# Side-chain replacements in an antibody Fv against a Tox-PL-2 protein

The target was a Tox-PL-2 domain-containing protein from Cyanobacteriota, possibly just one domain of it.

Target sequence: MQEVLCLTNGADDSVIADLEEAIGNLVVRFPLLHCEECARTLKRWLKQRGIPGKLWRLSTQYDNEDFILSDRLEQQGCSETITENGVHYGVEVYGKIFDNLSRQGLSLEDWVQDFTSLSNQFTVEVIEEF

Starting antibody Fv: VH: EVQLVQSGAEVKKPGESLKISCKGSGYTFRDYNIGWVRQMPGKGLEWMGYIDLKKSKARYSEKFKVQVTISADKSISTAYLQWSSLKASDTAMYYCARGAPRPEHGTAFDVWGQGTLVTVSS VL: DIVMTQTPLSLSVTPGQPASISCRSSQSLRRSKDIYLLHWYLQKPGQSPQLLIYEASNRFSGVPDRFSGSGSGTDFTLKISRVEAEDVGVYYCMQTRTIKYTFGQGTKVEIK

In silico complex, binder last:
């Protein structure tokens, strides 16, 4: 199965869609509270295939904000926190951020807007480009 | 001083549309959420939903998500609650309330409007 | 959705005596260490609701110190140490722990 191609400018849209499907199948295998493991695994998977990406970190701004809620999970009837330390990770691949909360990636804007904390203020930063 | 002022009482017939308003003053409107709460005659409070004004994103109680639309016009510091087709069972008092997204009040509704009475009858 | 259950639903109190209202949630309201997103409101006759207690135990500005809130997890209590005539009305708990908020059914407090 592998090979996975090194994508180039002008790559076929079906190749990108196949990549995104494979990523989605990978990330949904990680349960709540395992977003860091998910991100590290996806990063490794991409690096092995020569696919560039960015590791994003979203964190709450105040010490009393240990929990983050997700609209994606609420729409599925799940009100559980996605973190217990106020930090969540995602991996950006070709303009979409993937995490363990859904198969489909989101734009940066939609990804950030999916989350709720007590203050609704987050620090959002790229902590690695690979 | 922080105030929420709601539009006046409404008397409507079933099937009519309606949009009621809630105007905020005395604070930076876009920094807070505006929630809507229904109280049927002689009954308790029911949370209908809120709009997050920074995100321009409304969130709804499951009961109300297909019955009403929550919106806002930030340029005039006003939030709205609207129905496309009223029913007699929509007869109630409707309150708007400001939710602080800051940690000091834990998202509690700290300021309330005076209420808008909506009466829907044949 | 989180169900909020208040007891009692009605309470008749002799002036000057204490009153206690319980609110139980179907899930923990813990949002962070020692923070529970449970709030108490009073709706006096003919008026809009007003905030009394936020985050289980913090009195809102201007609320008399005869009102106190306590509790954790799923069980919360509002106490009025000496009920006065102006305290009559319906008391509600509300949770904001989840994206979809819910109220308790209300507790009517009357003077006998």
């Amino acid at each position: 199965m592998q090979e996975v191609l090194c994508l180039t400018n002008g790559a076929d849209d079906s190749v990108i869609a196949d990549l995104e499907e494979a990523i989605g199948n990978l990330v949904v295998r990680f349960p709540l509270l395992h977003c860091e493991e998910c991100a590290r695994t996806l990063k490794r998977w991409l690096k092995q295939r020569g696919i560039p990406g960015k590791l994003w970190r979203l964190s709450t701004q105040y010490d009393n904000e240990d929990f983050i809620l997700s609209d994606r999970l609420e729409q599925q009837g799940c009100s559980e926190t996605i973190t217990e330390n106020g930090v969540h990770y995602g991996v950006e691949v070709y303009g979409k951020i993937f995490d363990n909360l859904s198969r489909q990636g989101l734009s940066l804007e939609d990804w950030v807007q999916d989350f709720t904390s007590l203050s609704n203020q987050f620090t959002v930063e790229v902590i690695e480009e690979f | 001083e922080v105030q929420l002022v709601q539009s006046g009482a409404e008397v409507k017939k079933p099937g009519e549309s309606l949009k009621i308003s809630c105007k905020g003053s005395g604070y930076t409107f876009r920094d807070y959420n505006i929630g809507w709460v229904r109280q049927m005659p002689g009954k308790g409070l029911e949370w209908m939903g809120y709009i997050d004004l920074k995100k321009s994103k409304a969130r709804y109680s499951e009961k109300f998500k297909v019955q009403v639309t929550i919106s806002a016009d930030k340029s005039i510091s006003t939030a709205y609650l609207q129905w496309s087709s009223l029913k007699a069972s929509d007869t109630a008092m409707y309150y708007c309330a400001r939710g602080a997204p800051r940690p000091e009040h834990g998202t509690a509704f700290d300021v309330w409007g005076q209420g808008t009475l909506v009466t829907v009858s044949s | 959705d989180i169900v909020m259950t208040q007891t009692p639903l009605s309470l008749s109190v002799t002036p000057g005596q204490p009153a206690s209202i319980s609110c139980r949630s179907s899930q923990s309201l813990r949002r962070s260490k020692d923070i529970y997103l449970l709030h108490w409101y009073l709706q006096k006759p003919g008026q809009s609701p007003q905030l009394l207690i936020y985050e289980a135990s913090n009195r809102f500005s201007g609320v008399p110190d005869r009102f106190s809130g306590s509790g954790s997890g799923t069980d919360f209590t509002l106490k009025i140490s000496r009920v006065e005539a102006e305290d009559v009305g319906v008391y509600y708990c509300m949770q904001t722990r989840t994206i979809k908020y819910t109220f308790g059914q209300g507790t009517k407090v009357e003077i006998k």

The binder's residues are labelled VH or VL and numbered sequentially along each chain, rather than by an antibody scheme. All structures and binding effects here were computed, not measured in a laboratory.

## The site

The site combined nonpolar loop residues, the target's Phe67, Leu69 and Leu118, with a helix carrying the acidic Asp71 and Glu74. In the starting design, the VL loops CDR-L1 and CDR-L3 covered the nonpolar residues. VH Lys57 and Arg59 formed salt bridges with target Asp71, while VH Lys55 hydrogen-bonded to the target backbone at Gln113 and Phe115.

Each candidate was compared with its parent, the best design up to that point.

## VH proline 103 to aspartate

Changing VH proline 103 to aspartate was predicted to make binding much weaker. This CDR-H3 proline had no lasting contact with the target, yet the candidate could not be placed reliably. Proline restricts the backbone, so it may have helped shape the loop, and a negative charge may also have been unwelcome near target Glu65. The parent was kept.

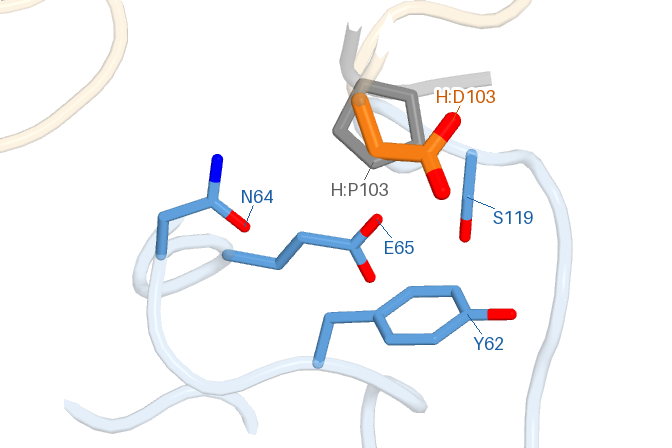
VH proline 103 (gray) to aspartate (orange), with target Tyr62, Asn64, Glu65 and Ser119 in blue. These views use one predicted model apiece and draw its polar contacts as dashes; a bond that most other predictions lack is treated as absent in the text.

## VH threonine 107 to phenylalanine

For VH threonine 107 to phenylalanine, the prediction was a probably worse binder. The threonine, also in CDR-H3, only grazed target Leu118, and the candidate had no well-defined position on the target. So slight a contact did not explain the loss. The replacement was not carried forward from this candidate.

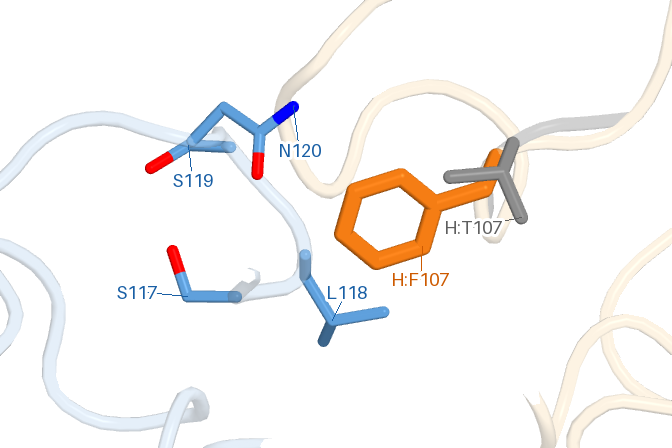
VH threonine 107 to phenylalanine, overlaid on the parent's pose beside target Ser117, Leu118, Ser119 and Asn120.

## VH arginine 102 to valine

The replacement of VH arginine 102 with valine compromised predicted affinity. The arginine had brushed target Leu118 and Ser119, whereas valine left the binding geometry uncertain. A short, branched side chain may have lacked the reach or altered the shape of CDR-H3. Arginine stayed.

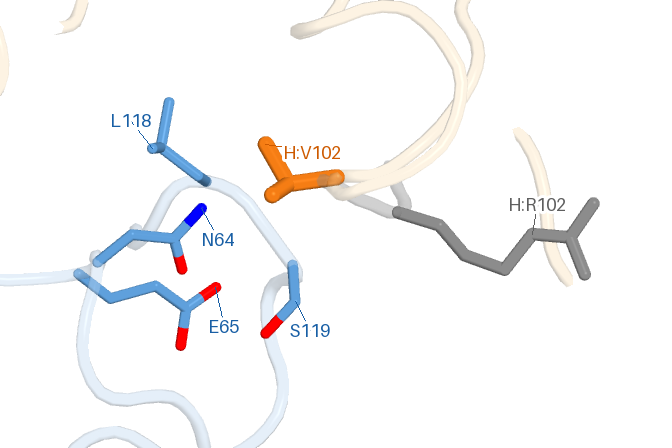
VH arginine 102 to valine, with target Asn64, Glu65, Leu118 and Ser119.

## VL arginine 31 to lysine

Set against the parent, the candidate with VL arginine 31 changed to lysine was predicted to bind far more weakly. From CDR-L1, the arginine had hydrogen-bonded to the target backbone at Phe67 and Thr116 and lain against Phe67, Leu69, Ser117 and Leu118. With lysine, no dependable complex emerged. The charge was conserved, so the missing feature may have been arginine's broad, flat end, which offers more packing surface. The parent stood.

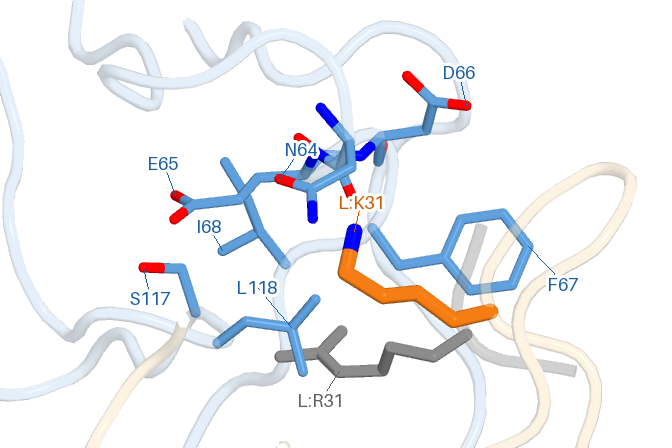
VL arginine 31 to lysine, overlaid on the parent's pose near target Asp66, Phe67, Ser117 and Leu118.

## VL isoleucine 99 to leucine

Changing VL isoleucine 99 to leucine was expected to make binding much tighter. The CDR-L3 isoleucine had rested against target Leu69, Asp71 and Glu74. Leucine kept those contacts, reached target Thr116 and made a hydrogen bond from its own backbone to Glu74. The two side chains are isomers, so moving the branch one carbon outward probably gave a better fit of shapes. This candidate became the parent.

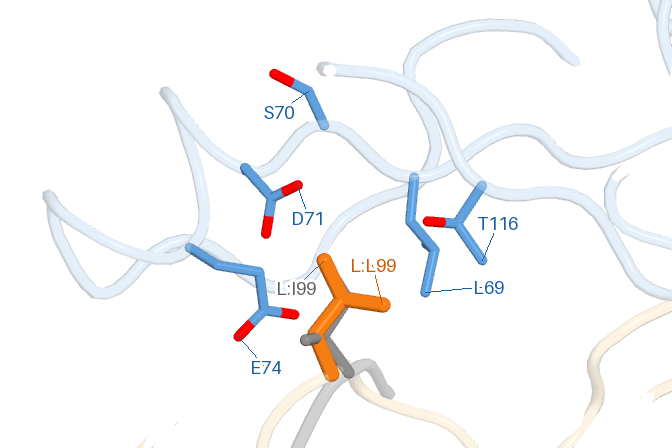
VL isoleucine 99 to leucine, with target Leu69, Ser70, Asp71, Glu74 and Thr116.

## VL isoleucine 35 to leucine

For VL isoleucine 35 to leucine, the computed verdict was a probably neutral change. Both side chains merely skimmed target Leu118 from CDR-L1, which may be why branching mattered little here. Elsewhere, VL Lys100 came to rest against target Glu74, while VL Leu99 lost its backbone hydrogen bond to that residue. The parent was retained.

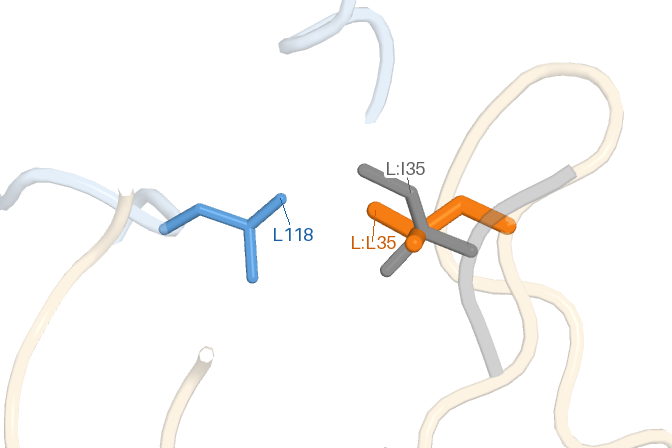
VL isoleucine 35 to leucine, next to target Leu118.

## VH threonine 107 to phenylalanine, with VL Leu99 in place

In the current parent, the replacement of VH threonine 107 with phenylalanine boosted predicted affinity. Threonine had no persistent contact, but the ring settled against target Leu118, a suitable nonpolar partner. VL Arg30 also met target Phe67 and VL Lys100 met target Glu74, although VL Leu99 lost its backbone hydrogen bond.

The same replacement had hurt the starting design, which differed only at VL position 99. Perhaps leucine there had seated the binder so that the ring could fit. The candidate became the parent.

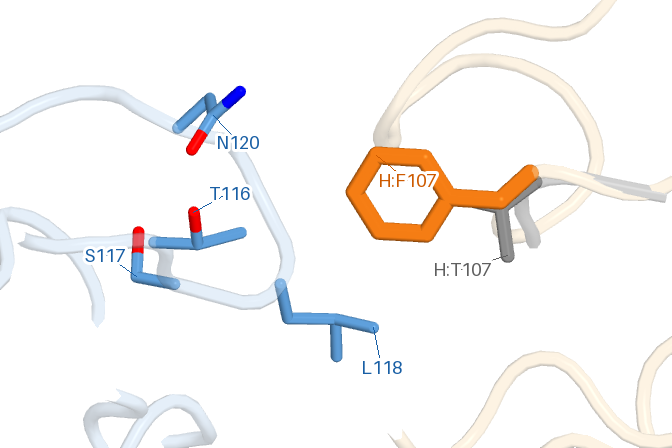
VH threonine 107 to phenylalanine, with target Thr116, Ser117, Leu118 and Asn120.

## VL lysine 33 to histidine and VL lysine 100 to histidine

With VL lysines 33 and 100 both changed to histidine, the candidate was modelled as binding far more weakly than its parent. The lysines had touched target Asp66 and Glu74, respectively, and without them the binder found no convincing placement. Histidine is shorter and mostly uncharged at neutral pH, so attraction to these acids probably faded. Neither replacement was tested alone, and both were dropped.

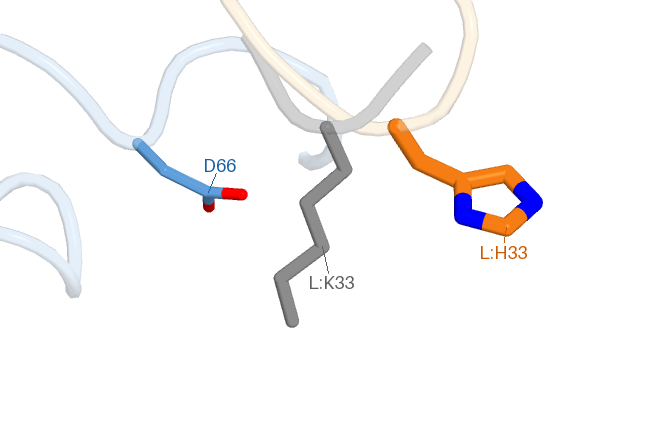
VL lysine 33 to histidine, overlaid on the parent's pose beside target Asp66.

## VH phenylalanine 107 to methionine

Changing VH phenylalanine 107 to methionine was predicted to weaken binding. Where the ring had packed against target Leu118, methionine hardly reached it, and VL Arg30 lost contact with target Phe67. A flexible chain seemed a poorer match than a rigid ring in this parent, so phenylalanine remained.

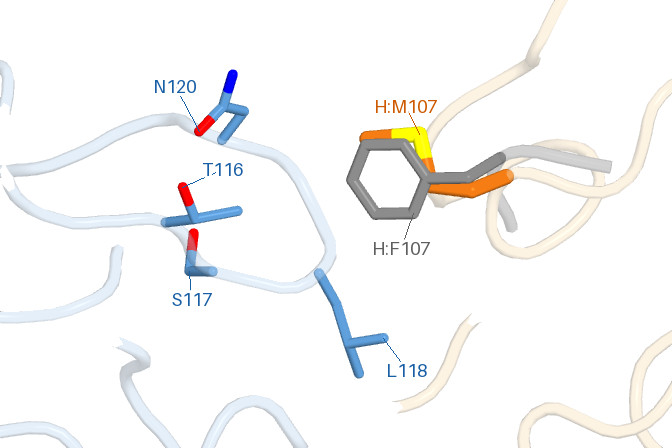
VH phenylalanine 107 to methionine, with target Thr116, Ser117, Leu118 and Asn120.

## VL leucine 37 to tyrosine

For VL leucine 37 to tyrosine, the prediction pointed to a far worse binder. The CDR-L1 leucine had sat against target Leu118, and tyrosine left the complex poorly defined. Its larger ring and polar hydroxyl may have crowded a snug nonpolar contact. Leucine was kept.

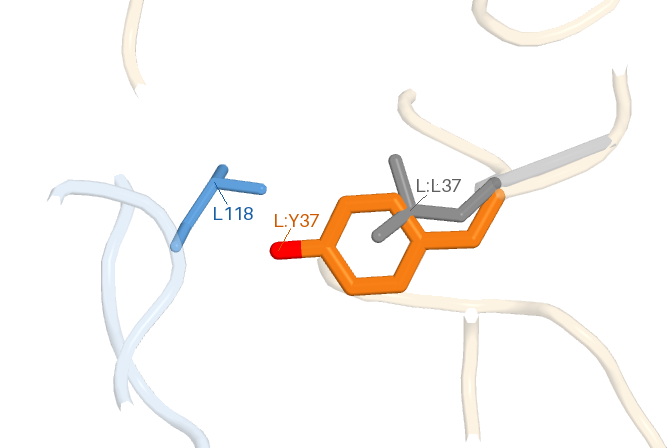
VL leucine 37 to tyrosine, overlaid on the parent's pose beside target Leu118.

## VH alanine 58 to threonine and VL lysine 33 to aspartate

The paired replacements of VH alanine 58 with threonine and VL lysine 33 with aspartate severely compromised predicted affinity. Neither residue at VH position 58 engaged the target consistently. VL Lys33 had touched target Asp66, but aspartate held no stable contact, and the binder adopted a different pose. Repulsion between the acids was a plausible cause, though an effect of the VH replacement could not be excluded. The parent was unchanged.

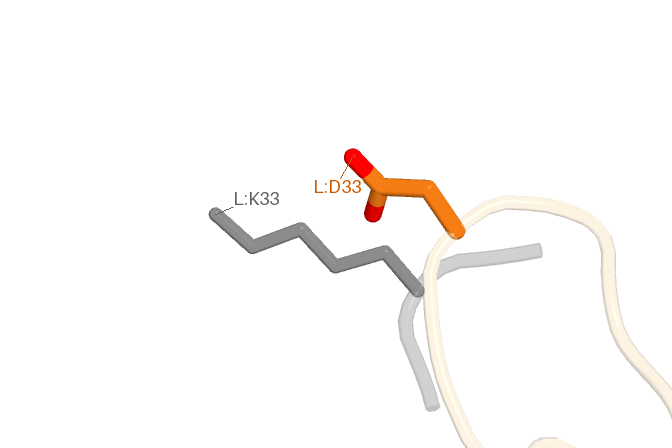
VL lysine 33 to aspartate, with the parent overlaid on the new pose and no target residue near enough to draw.

## VL serine 32 to tyrosine

Compared with the parent, the candidate with VL serine 32 changed to tyrosine was expected to bind much more weakly. Serine had hydrogen-bonded to the backbone of target Asn64. Tyrosine bonded to the backbone of target Asp63 instead and lay across Asn64, Glu65 and Asp66. Meanwhile, VL Arg30 parted from target Phe67, and VL Ile35 from target Asn64. The bulky ring apparently gained its contacts at the expense of its CDR-L1 neighbours. Serine stayed.

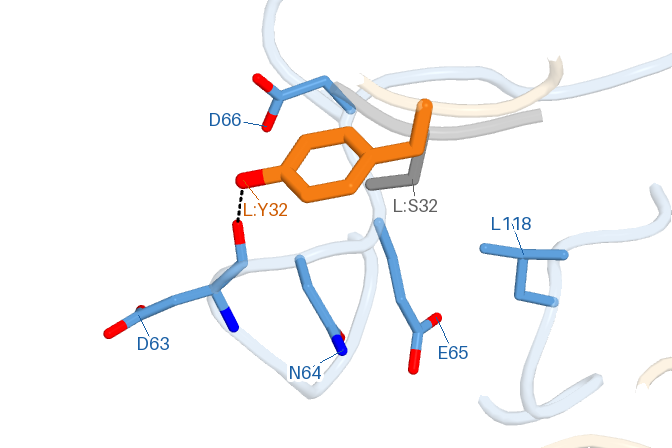
VL serine 32 to tyrosine, with target Asp63, Asn64, Glu65, Asp66 and Leu118.

## VH arginine 59 to lysine and VL arginine 31 to phenylalanine

Changing VH arginine 59 to lysine and VL arginine 31 to phenylalanine was predicted to tighten binding. VH Lys59 preserved the salt bridge to target Asp71 and also packed against it. In this parent, VL Arg31 had touched only target Leu69 and Leu118, while phenylalanine covered Phe67 and Ser117 as well, consistent with a flat side chain suiting this patch.

VL Lys100 gained a salt bridge to target Glu74. In exchange, VH Lys55 lost a hydrogen bond to target Thr116, VH Phe107 its packing with target Leu118, and VL Ile35 its contact with target Asn64. Neither replacement could be credited alone, and both passed into the new parent.

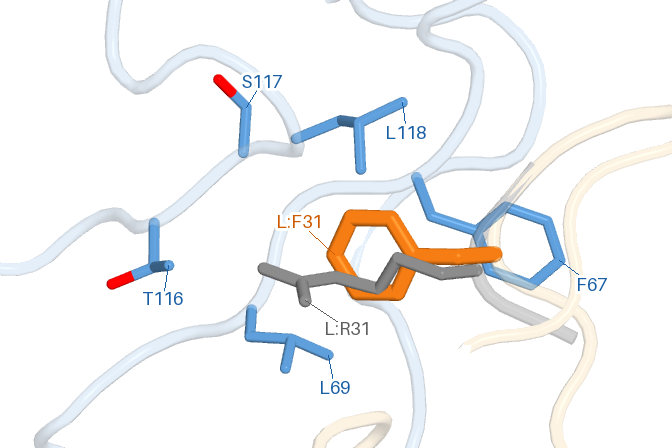
VL arginine 31 to phenylalanine, with target Phe67, Leu69, Thr116, Ser117 and Leu118.

## VL threonine 98 to methionine

The replacement of VL threonine 98 with methionine sharply reduced predicted affinity. Threonine had nestled against target Ser79, but methionine yielded no trustworthy arrangement. Its longer, nonpolar chain may not have fitted where CDR-L3 met this small polar residue. The parent was kept.

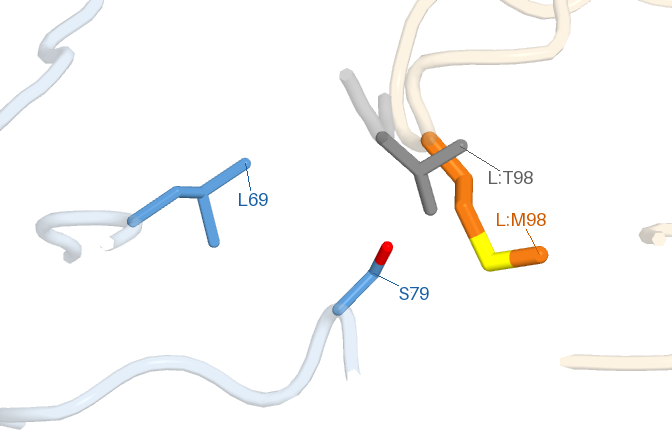
VL threonine 98 to methionine, with target Leu69 and Ser79.

## The final design

The best design carried VH Lys59, VH Phe107, VL Phe31 and VL Leu99. It was predicted to bind far better than the start, with a confidently modelled interface.

Final sequence: VH: EVQLVQSGAEVKKPGESLKISCKGSGYTFRDYNIGWVRQMPGKGLEWMGYIDLKKSKAKYSEKFKVQVTISADKSISTAYLQWSSLKASDTAMYYCARGAPRPEHGFAFDVWGQGTLVTVSS VL: DIVMTQTPLSLSVTPGQPASISCRSSQSLRFSKDIYLLHWYLQKPGQSPQLLIYEASNRFSGVPDRFSGSGSGTDFTLKISRVEAEDVGVYYCMQTRTLKYTFGQGTKVEIK

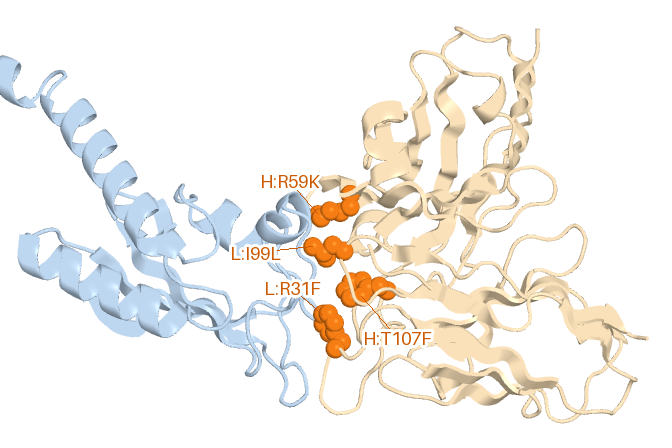
The whole final complex, with the target in pale blue, the binder in pale orange and side chains that differ from the start as orange spheres.

## What this target wants from a binder

The predictions favored well-fitted nonpolar side chains over the target's Phe67, Leu69 and Leu118: leucine at VL positions 37 and 99, and a flat side chain at VL position 31, where phenylalanine did well together with VH Lys59. VH Phe107 helped only once VL Leu99 was present, and its packing did not persist in the final model.

Around that patch, they favored positive charges facing acids, with VH Lys57 and Lys59 at target Asp71, VL Lys100 at target Glu74, and probably VL Lys33 near target Asp66. VH Lys55, VH Arg102, VL Ser32 and VL Arg97 supplied hydrogen bonds to the target backbone.

The predictions argued against larger side chains at VL positions 32, 37 and 98, lysine at VL position 31, and the paired replacements that removed VL Lys33. In CDR-H3, they disfavored valine at VH position 102, aspartate at 103 and methionine at 107.